# Nanobody substitutions against a Sphingobacterium HPt domain-containing protein

The helical site on this HPt domain-containing protein from Sphingobacterium posed a mixed chemical problem. Methionine, leucine and aromatic side chains lay among glutamines, histidines and charged residues, so a binder had to cover nonpolar surface without stranding the polar groups beside it. All structures and changes in binding described here came from computation, not from experiment.

Target sequence: MPYKIINPDIIKKSMMGNPSLVKQFVEMYLEQSPIDFQALLSGMNNGDKKVIRDSAHHIKPTMQYIGASTLSTAFQELENMGRDELEMDIINTKFQELKLNFELMLEELRSFIIENDKDIK

Starting nanobody (VHH) sequence: EVQLVESGGGVVQPGGSLRLSCAASGFTSGIYAMYWYRQAAGIERELIASITYGGRTKYVDSVKGRFTISRDNSENTMYLQMNSLRAEDTGLYYCASLQWDYGDDSFSVYLYWGQGTLVTVSS

In silico complex, binder last:
Amino acid sequence: MPYKIINPDIIKKSMMGNPSLVKQFVEMYLEQSPIDFQALLSGMNNGDKKVIRDSAHHIKPTMQYIGASTLSTAFQELENMGRDELEMDIINTKFQELKLNFELMLEELRSFIIENDKDIK
Amino acid sequence: EVQLVESGGGVVQPGGSLRLSCAASGFTSGIYAMYWYRQAAGIERELIASITYGGRTKYVDSVKGRFTISRDNSENTMYLQMNSLRAEDTGLYYCASLQWDYGDDSFSVYLYWGQGTLVTVSS
């Protein structure tokens, strides 16, 4: 089944096609990316546009390693909204769409690990 | 650049214990996970244990309950306590570290390897 958010070919290329390294990276990314996202969520909860900008900026380049171009674009948009200090209701509308896709990304990565682990064996 | 040096290998009888150490030096900020791999003669290197910066551990089934991985983040050192050693545990043991580097507009992942320390379990 094709993935909507992640790109398995890009993940494999990012780790030079090494299945063992791919698994290690994705497992750590599943652990760390929600922590990074929590900083952004905190900025949203506090209406802190500088934290929103900086957290989105921080997360954005990691999307390239998993081939999540849709999320990369969304984080760039959120960074811009925080930088330009748009009203929080506008920022929140974008954030809610982004959050759903981020959660789907996590689910896709979990499925990817299961599929990739079979290939290692 | 991170450098990894393993120590603590040696010869031990079945049922015995050894404690391996892996000291990381160089630029060590951002090390997210550390690993122990082992390689028996004629076999591919296999991951046997992992530990994250926060202390979350994972083990392969063949060592669960016998081996314990731990880390001291203040000294950038990881340990593998190996108990109830068996002949099949004989091999070259490597530490590895996953460095997770957030740059200004970039993100990089590096995997570093040590040179290995030999463990021989001989009756």

Residues were numbered sequentially along each chain, not by an antibody scheme, and belong to the nanobody unless marked as the target's. Each mutant was made from and compared with the baseline, the best design up to that point.

## Y32->F + S106->F

Predicted affinity fell sharply with Y32->F + S106->F. In CDR1, Y32 had rested against target M28 and Q32 and hydrogen-bonded to the latter, while S106 in CDR3 had only grazed target P61. The mutant could not be placed reliably on the target. Either the missing tyrosine hydroxyl or the added bulk at 106 may have been responsible.

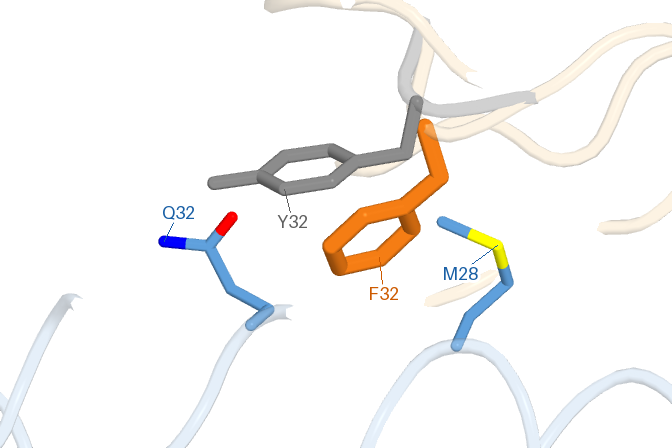
Y32->F overlaid on the baseline pose near target M28 and Q32, with the old side chain gray, the new one orange and target residues blue. Throughout, dashed lines are the polar contacts of just the one model drawn; the text counts only contacts that most of the models share.

## R56->K + G103->S

R56->K + G103->S was predicted to be very harmful. R56 in CDR2 had formed a salt bridge with target E31, and G103 in CDR3 had made no lasting contact. No dependable complex emerged. Lysine kept the charge but had less reach, and serine may have restricted a loop shape that glycine allowed.

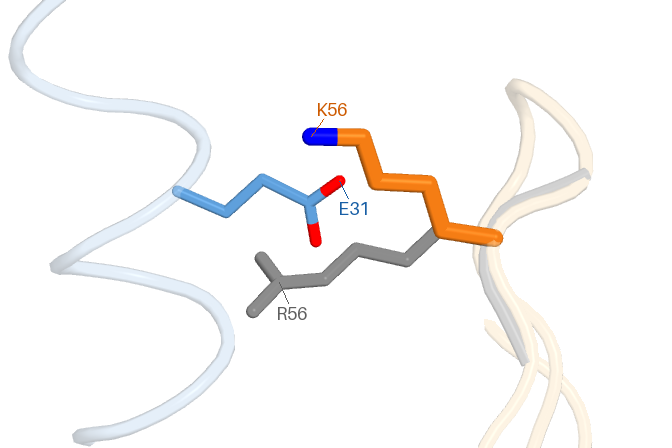
R56->K overlaid on the baseline pose beside target E31.

## I31->P + L111->Y

Predicted binding was greatly improved by I31->P + L111->Y, and this mutant became the baseline. I31 in CDR1 had lacked a steady partner, whereas proline lay against target M28 and Q32. In CDR3, Y111 kept the leucine's contact with target L21 and also reached target Q24, adding packing and a hydrogen bond.

Elsewhere, T52 gained a hydrogen bond to target E31, and L98 gained contact with target Q24 and F25. Packing was lost between Y32 and target Q32, and between A33 and target M28. Proline may have stiffened its loop, and tyrosine plausibly suited a spot where nonpolar and polar surface met, but their contributions were not separated.

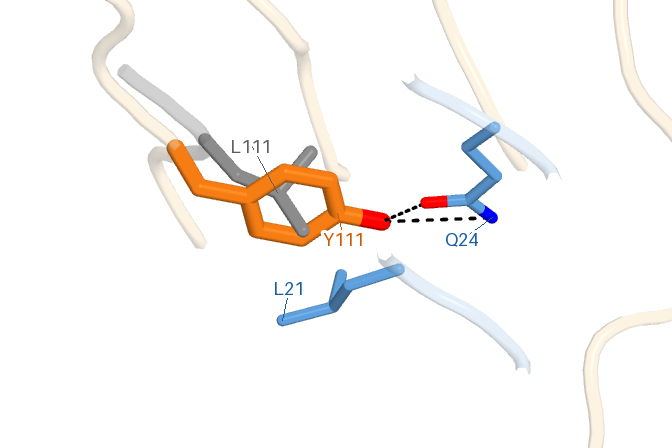
L111->Y with target L21 and Q24.

## F107->N + Y111->R

The CDR3 pair F107->N + Y111->R was expected to hurt badly. F107 had covered target P61, T62 and Y65, and Y111 had spanned target L21 and Q24. The mutant's binding geometry was uncertain, but exchanging these rings for a small amide and a flexible cation probably left nonpolar surface poorly covered.

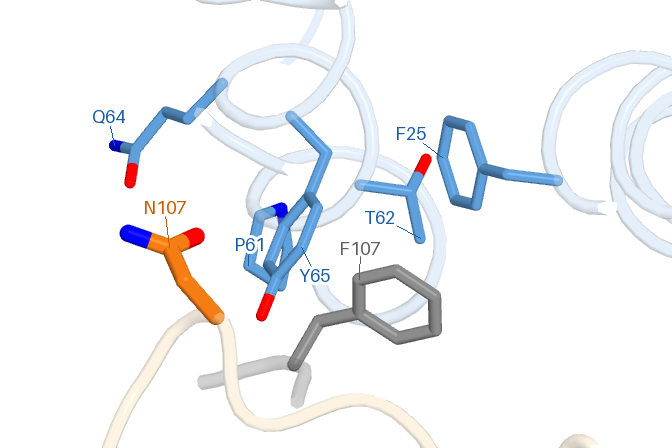
F107->N overlaid on the baseline pose among target F25, P61, T62, Q64 and Y65.

## Y102->N + F107->Q

With Y102->N + F107->Q, predicted binding was greatly reduced. Y102 in CDR3 had hydrogen-bonded to target D36 while leaning on target H58, and F107 had occupied the patch around target P61. Modelling gave no trustworthy arrangement. The amides could still form hydrogen bonds, but presumably could not replace the broad faces of the rings.

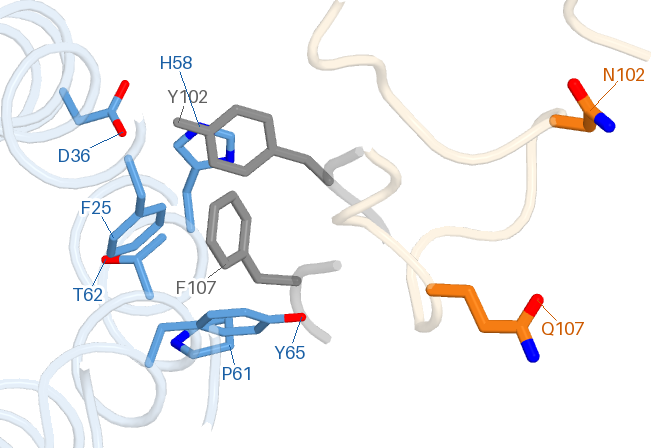
Y102->N + F107->Q overlaid on the baseline pose with target F25, D36, H58, P61, T62 and Y65.

## Y102->N + S108->P

Y102->N + S108->P was predicted to diminish binding severely. Asparagine was probably too short to reach target D36 and H58 as tyrosine had. S108 had only brushed target Y65, but proline there could have distorted the CDR3 backbone between F107 and V109. Without a reliable complex, both explanations stayed tentative.

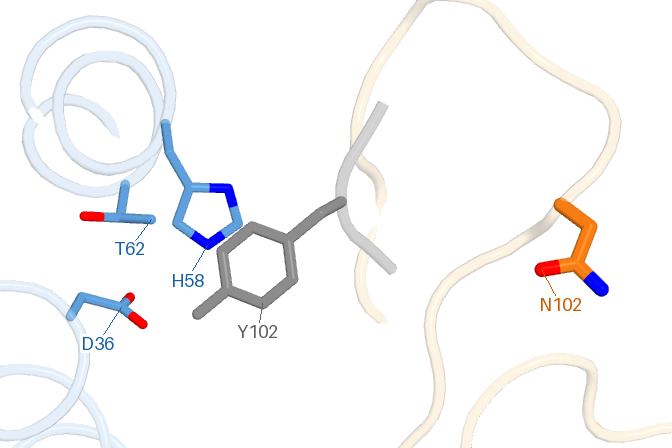
Y102->N overlaid on the baseline pose near target D36, H58 and T62.

## R56->D + L98->N

Predicted affinity fell steeply for R56->D + L98->N. R56 had paired with target E31, and L98 in CDR3 had nestled against target Q24, F25 and M28. The new contacts could not be established. Aspartate may have repelled the glutamate, and asparagine would have brought a polar group into largely nonpolar surroundings.

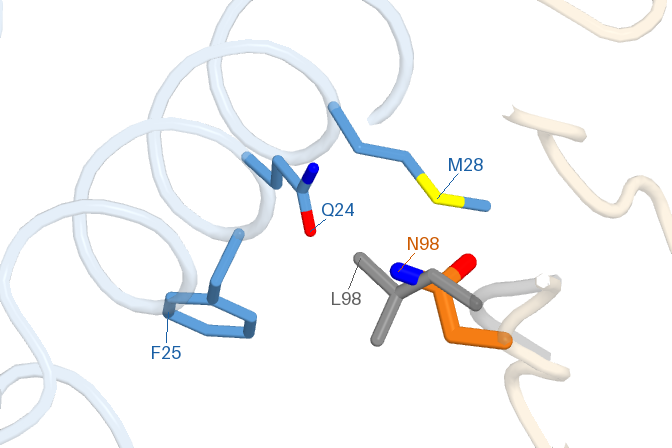
L98->N overlaid on the baseline pose against target Q24, F25 and M28.

## A33->V + S108->I

A33->V + S108->I was predicted to be strongly harmful. A33 in CDR1 had made only marginal contact with target M28, as had S108 with target Y65, and the mutant found no convincing placement. Those light contacts did not explain the loss, although branching close to the backbone might have crowded either loop.

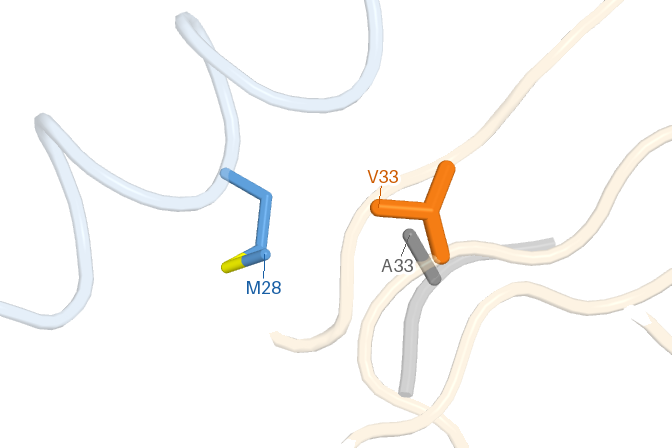
A33->V beside target M28.

## V109->E + Y111->L

A large fall in predicted affinity followed V109->E + Y111->L. V109 in CDR3 had sat among target M15, F25 and Y65, with its backbone hydrogen-bonded to that tyrosine. Although no secure model of the mutant complex was obtained, burying a carboxylate there was likely costly. Returning to leucine at 111 also removed the side chain that had hydrogen-bonded to target Q24.

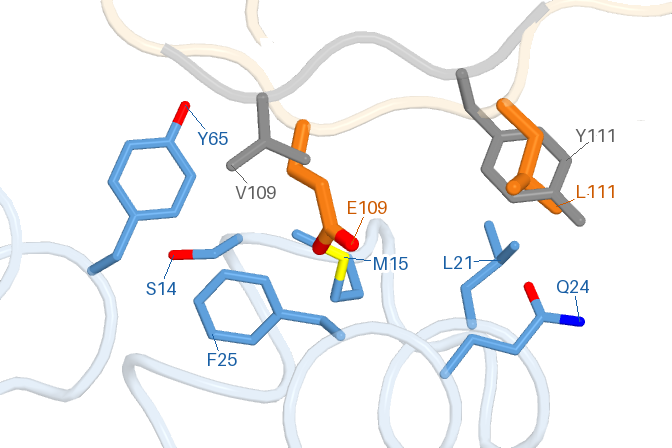
V109->E + Y111->L overlaid on the baseline pose with target S14, M15, L21, Q24, F25 and Y65.

## L98->V + Y111->W

L98->V + Y111->W was expected to hurt considerably. L98 and Y111 had together covered target L21, Q24, F25 and M28, and their replacements could not be positioned with confidence. Both substitutions kept the general chemical class, which suggested a problem of shape. Valine may have fallen short of the helix, or the larger indole, lacking a hydroxyl, may have fitted poorly beside target Q24.

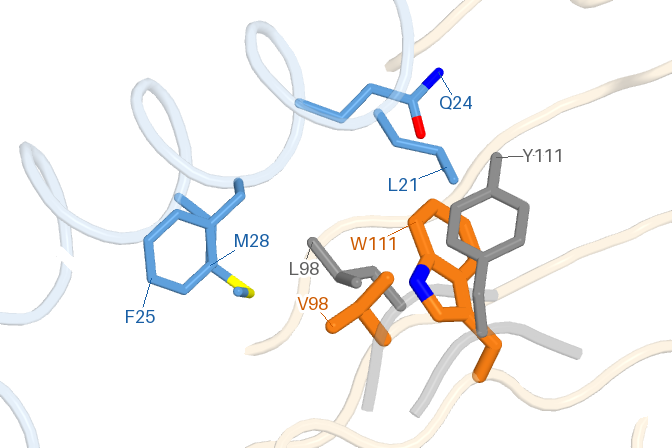
L98->V + Y111->W with target L21, Q24, F25 and M28.

## Y102->T + S106->F

Predicted binding was much reduced by Y102->T + S106->F. Threonine retained a hydroxyl but probably lacked the reach that had let Y102 engage target D36 and H58. Phenylalanine added bulk where serine had skimmed target P61. The bound arrangement remained unresolved, and S106->F, having again come with another substitution, could not be judged alone.

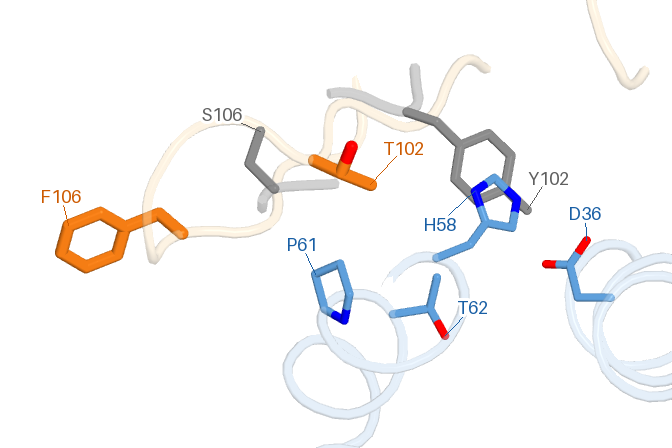
Y102->T + S106->F overlaid on the baseline pose near target D36, H58, P61 and T62.

## Y35->H + L98->Y

The mutant Y35->H + L98->Y was predicted to diminish binding greatly. Y35 in CDR1 had lain against target Q24, which L98 had contacted along with target F25 and M28. No credible complex was modelled. Tyrosine may have overfilled the leucine's space, while histidine offered a smaller, more polar ring at 35.

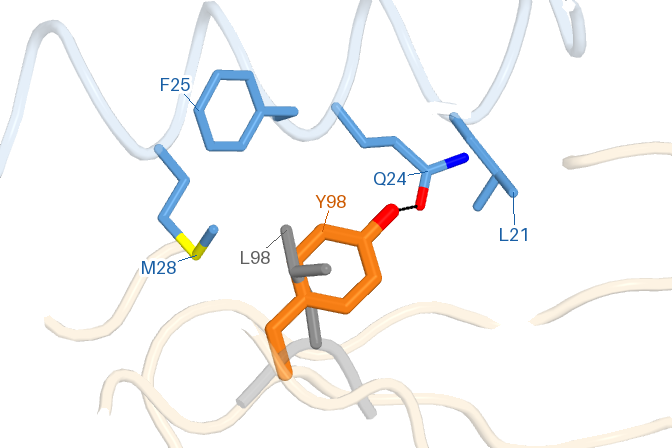
L98->Y with target L21, Q24, F25 and M28.

## T52->S + Y53->P

Predicted affinity rose with the CDR2 pair T52->S + Y53->P, and both substitutions were carried forward. Serine kept the hydrogen bond to target E31 but gave up threonine's packing against it. Y53 had scarcely met target E31 and Q32, whereas proline settled against target M28.

The G54 backbone also gained a hydrogen bond to target E31, while Y111 lost its packing against target Q24. Together, the substitutions may have shaped CDR2 to present its backbone to the glutamate.

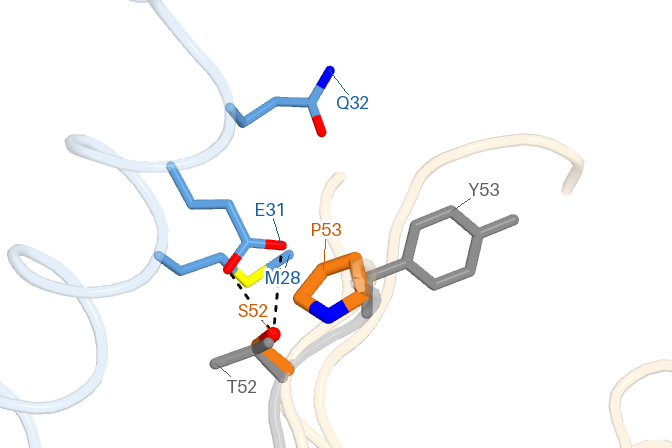
T52->S + Y53->P with target M28, E31 and Q32.

## W100->F + S108->F

W100->F + S108->F, both in CDR3, was predicted to boost binding and became the new baseline. F100 touched the same target residues as tryptophan had: F25, M28, Y29 and Q32. F108, like serine, made only glancing contact with target Y65.

The gains appeared elsewhere. The salt bridge from R56 to target E31 was re-established, Y102 added packing against target D36, and D104 hydrogen-bonded to target H57. The loop may have seated better, but contacts at the substituted positions did not explain the result.

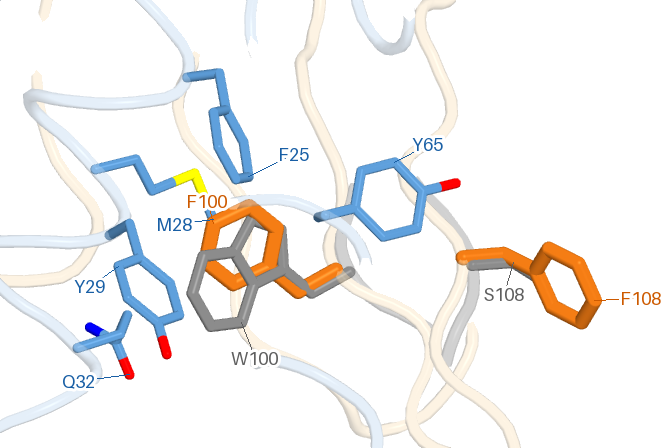
W100->F + S108->F with target F25, M28, Y29, Q32 and Y65.

## K58->H + Y102->S

K58->H + Y102->S was predicted to be highly harmful. K58 in CDR2 had formed a salt bridge with target E27, and Y102 had engaged target D36 and H58. The mutant had no well-defined bound position. A mostly neutral histidine would probably have lost the ion pair, and serine lacked the tyrosine's ring and length.

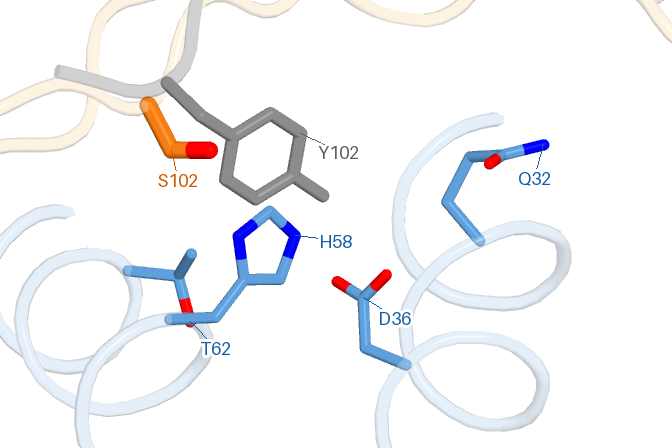
Y102->S overlaid on the baseline pose near target Q32, D36, H58 and T62.

## The resulting design and the site's preferences

The best design overall carried I31->P + T52->S + Y53->P + W100->F + S108->F + L111->Y, and its predicted binding was greatly improved over the start.

Final sequence: EVQLVESGGGVVQPGGSLRLSCAASGFTSGPYAMYWYRQAAGIERELIASISPGGRTKYVDSVKGRFTISRDNSENTMYLQMNSLRAEDTGLYYCASLQFDYGDDSFFVYYYWGQGTLVTVSS

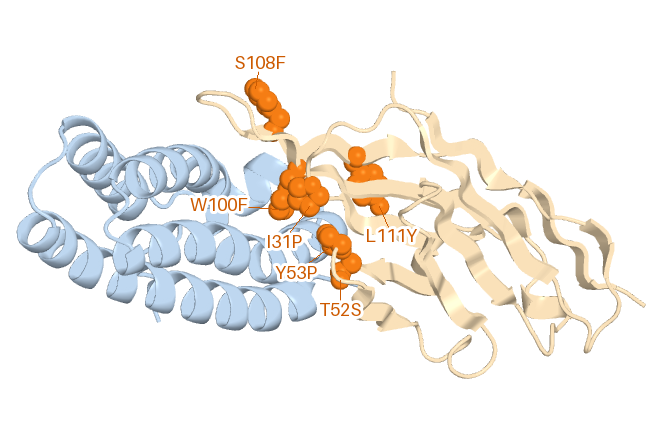
The whole final complex, with the target pale blue, the nanobody pale orange and side chains that differ from the start shown as orange spheres.

The predictions favored closely fitted nonpolar side chains over the target's hydrophobic surface. Prolines at 31 and 53 met target M28 and Q32, while leucine at 98 and phenylalanine at 100 covered target F25 and M28. An aromatic ring at 107 and a compact valine at 109 extended that cover around target Y65.

Around this core, they favored matched polar partners. Tyrosines at 102 and 111 combined packing with hydrogen bonds to target D36 and Q24, respectively, and Y35 and framework Y37 also engaged target Q24. S52, the G54 backbone and R56 converged on target E31, and K58 paired with target E27. D104 hydrogen-bonded to target H57, and D105 formed a salt bridge with target K60.

The predictions disfavored mutants with small polar residues at 102, amides at 107, charge at 109 or 111, or replacements for L98, R56 or K58. Even conservative pairs could be costly. Because every mutant carried two substitutions, these preferences were inferences about each position, and were best supported at 98 and 102, where several different replacements all accompanied large predicted losses.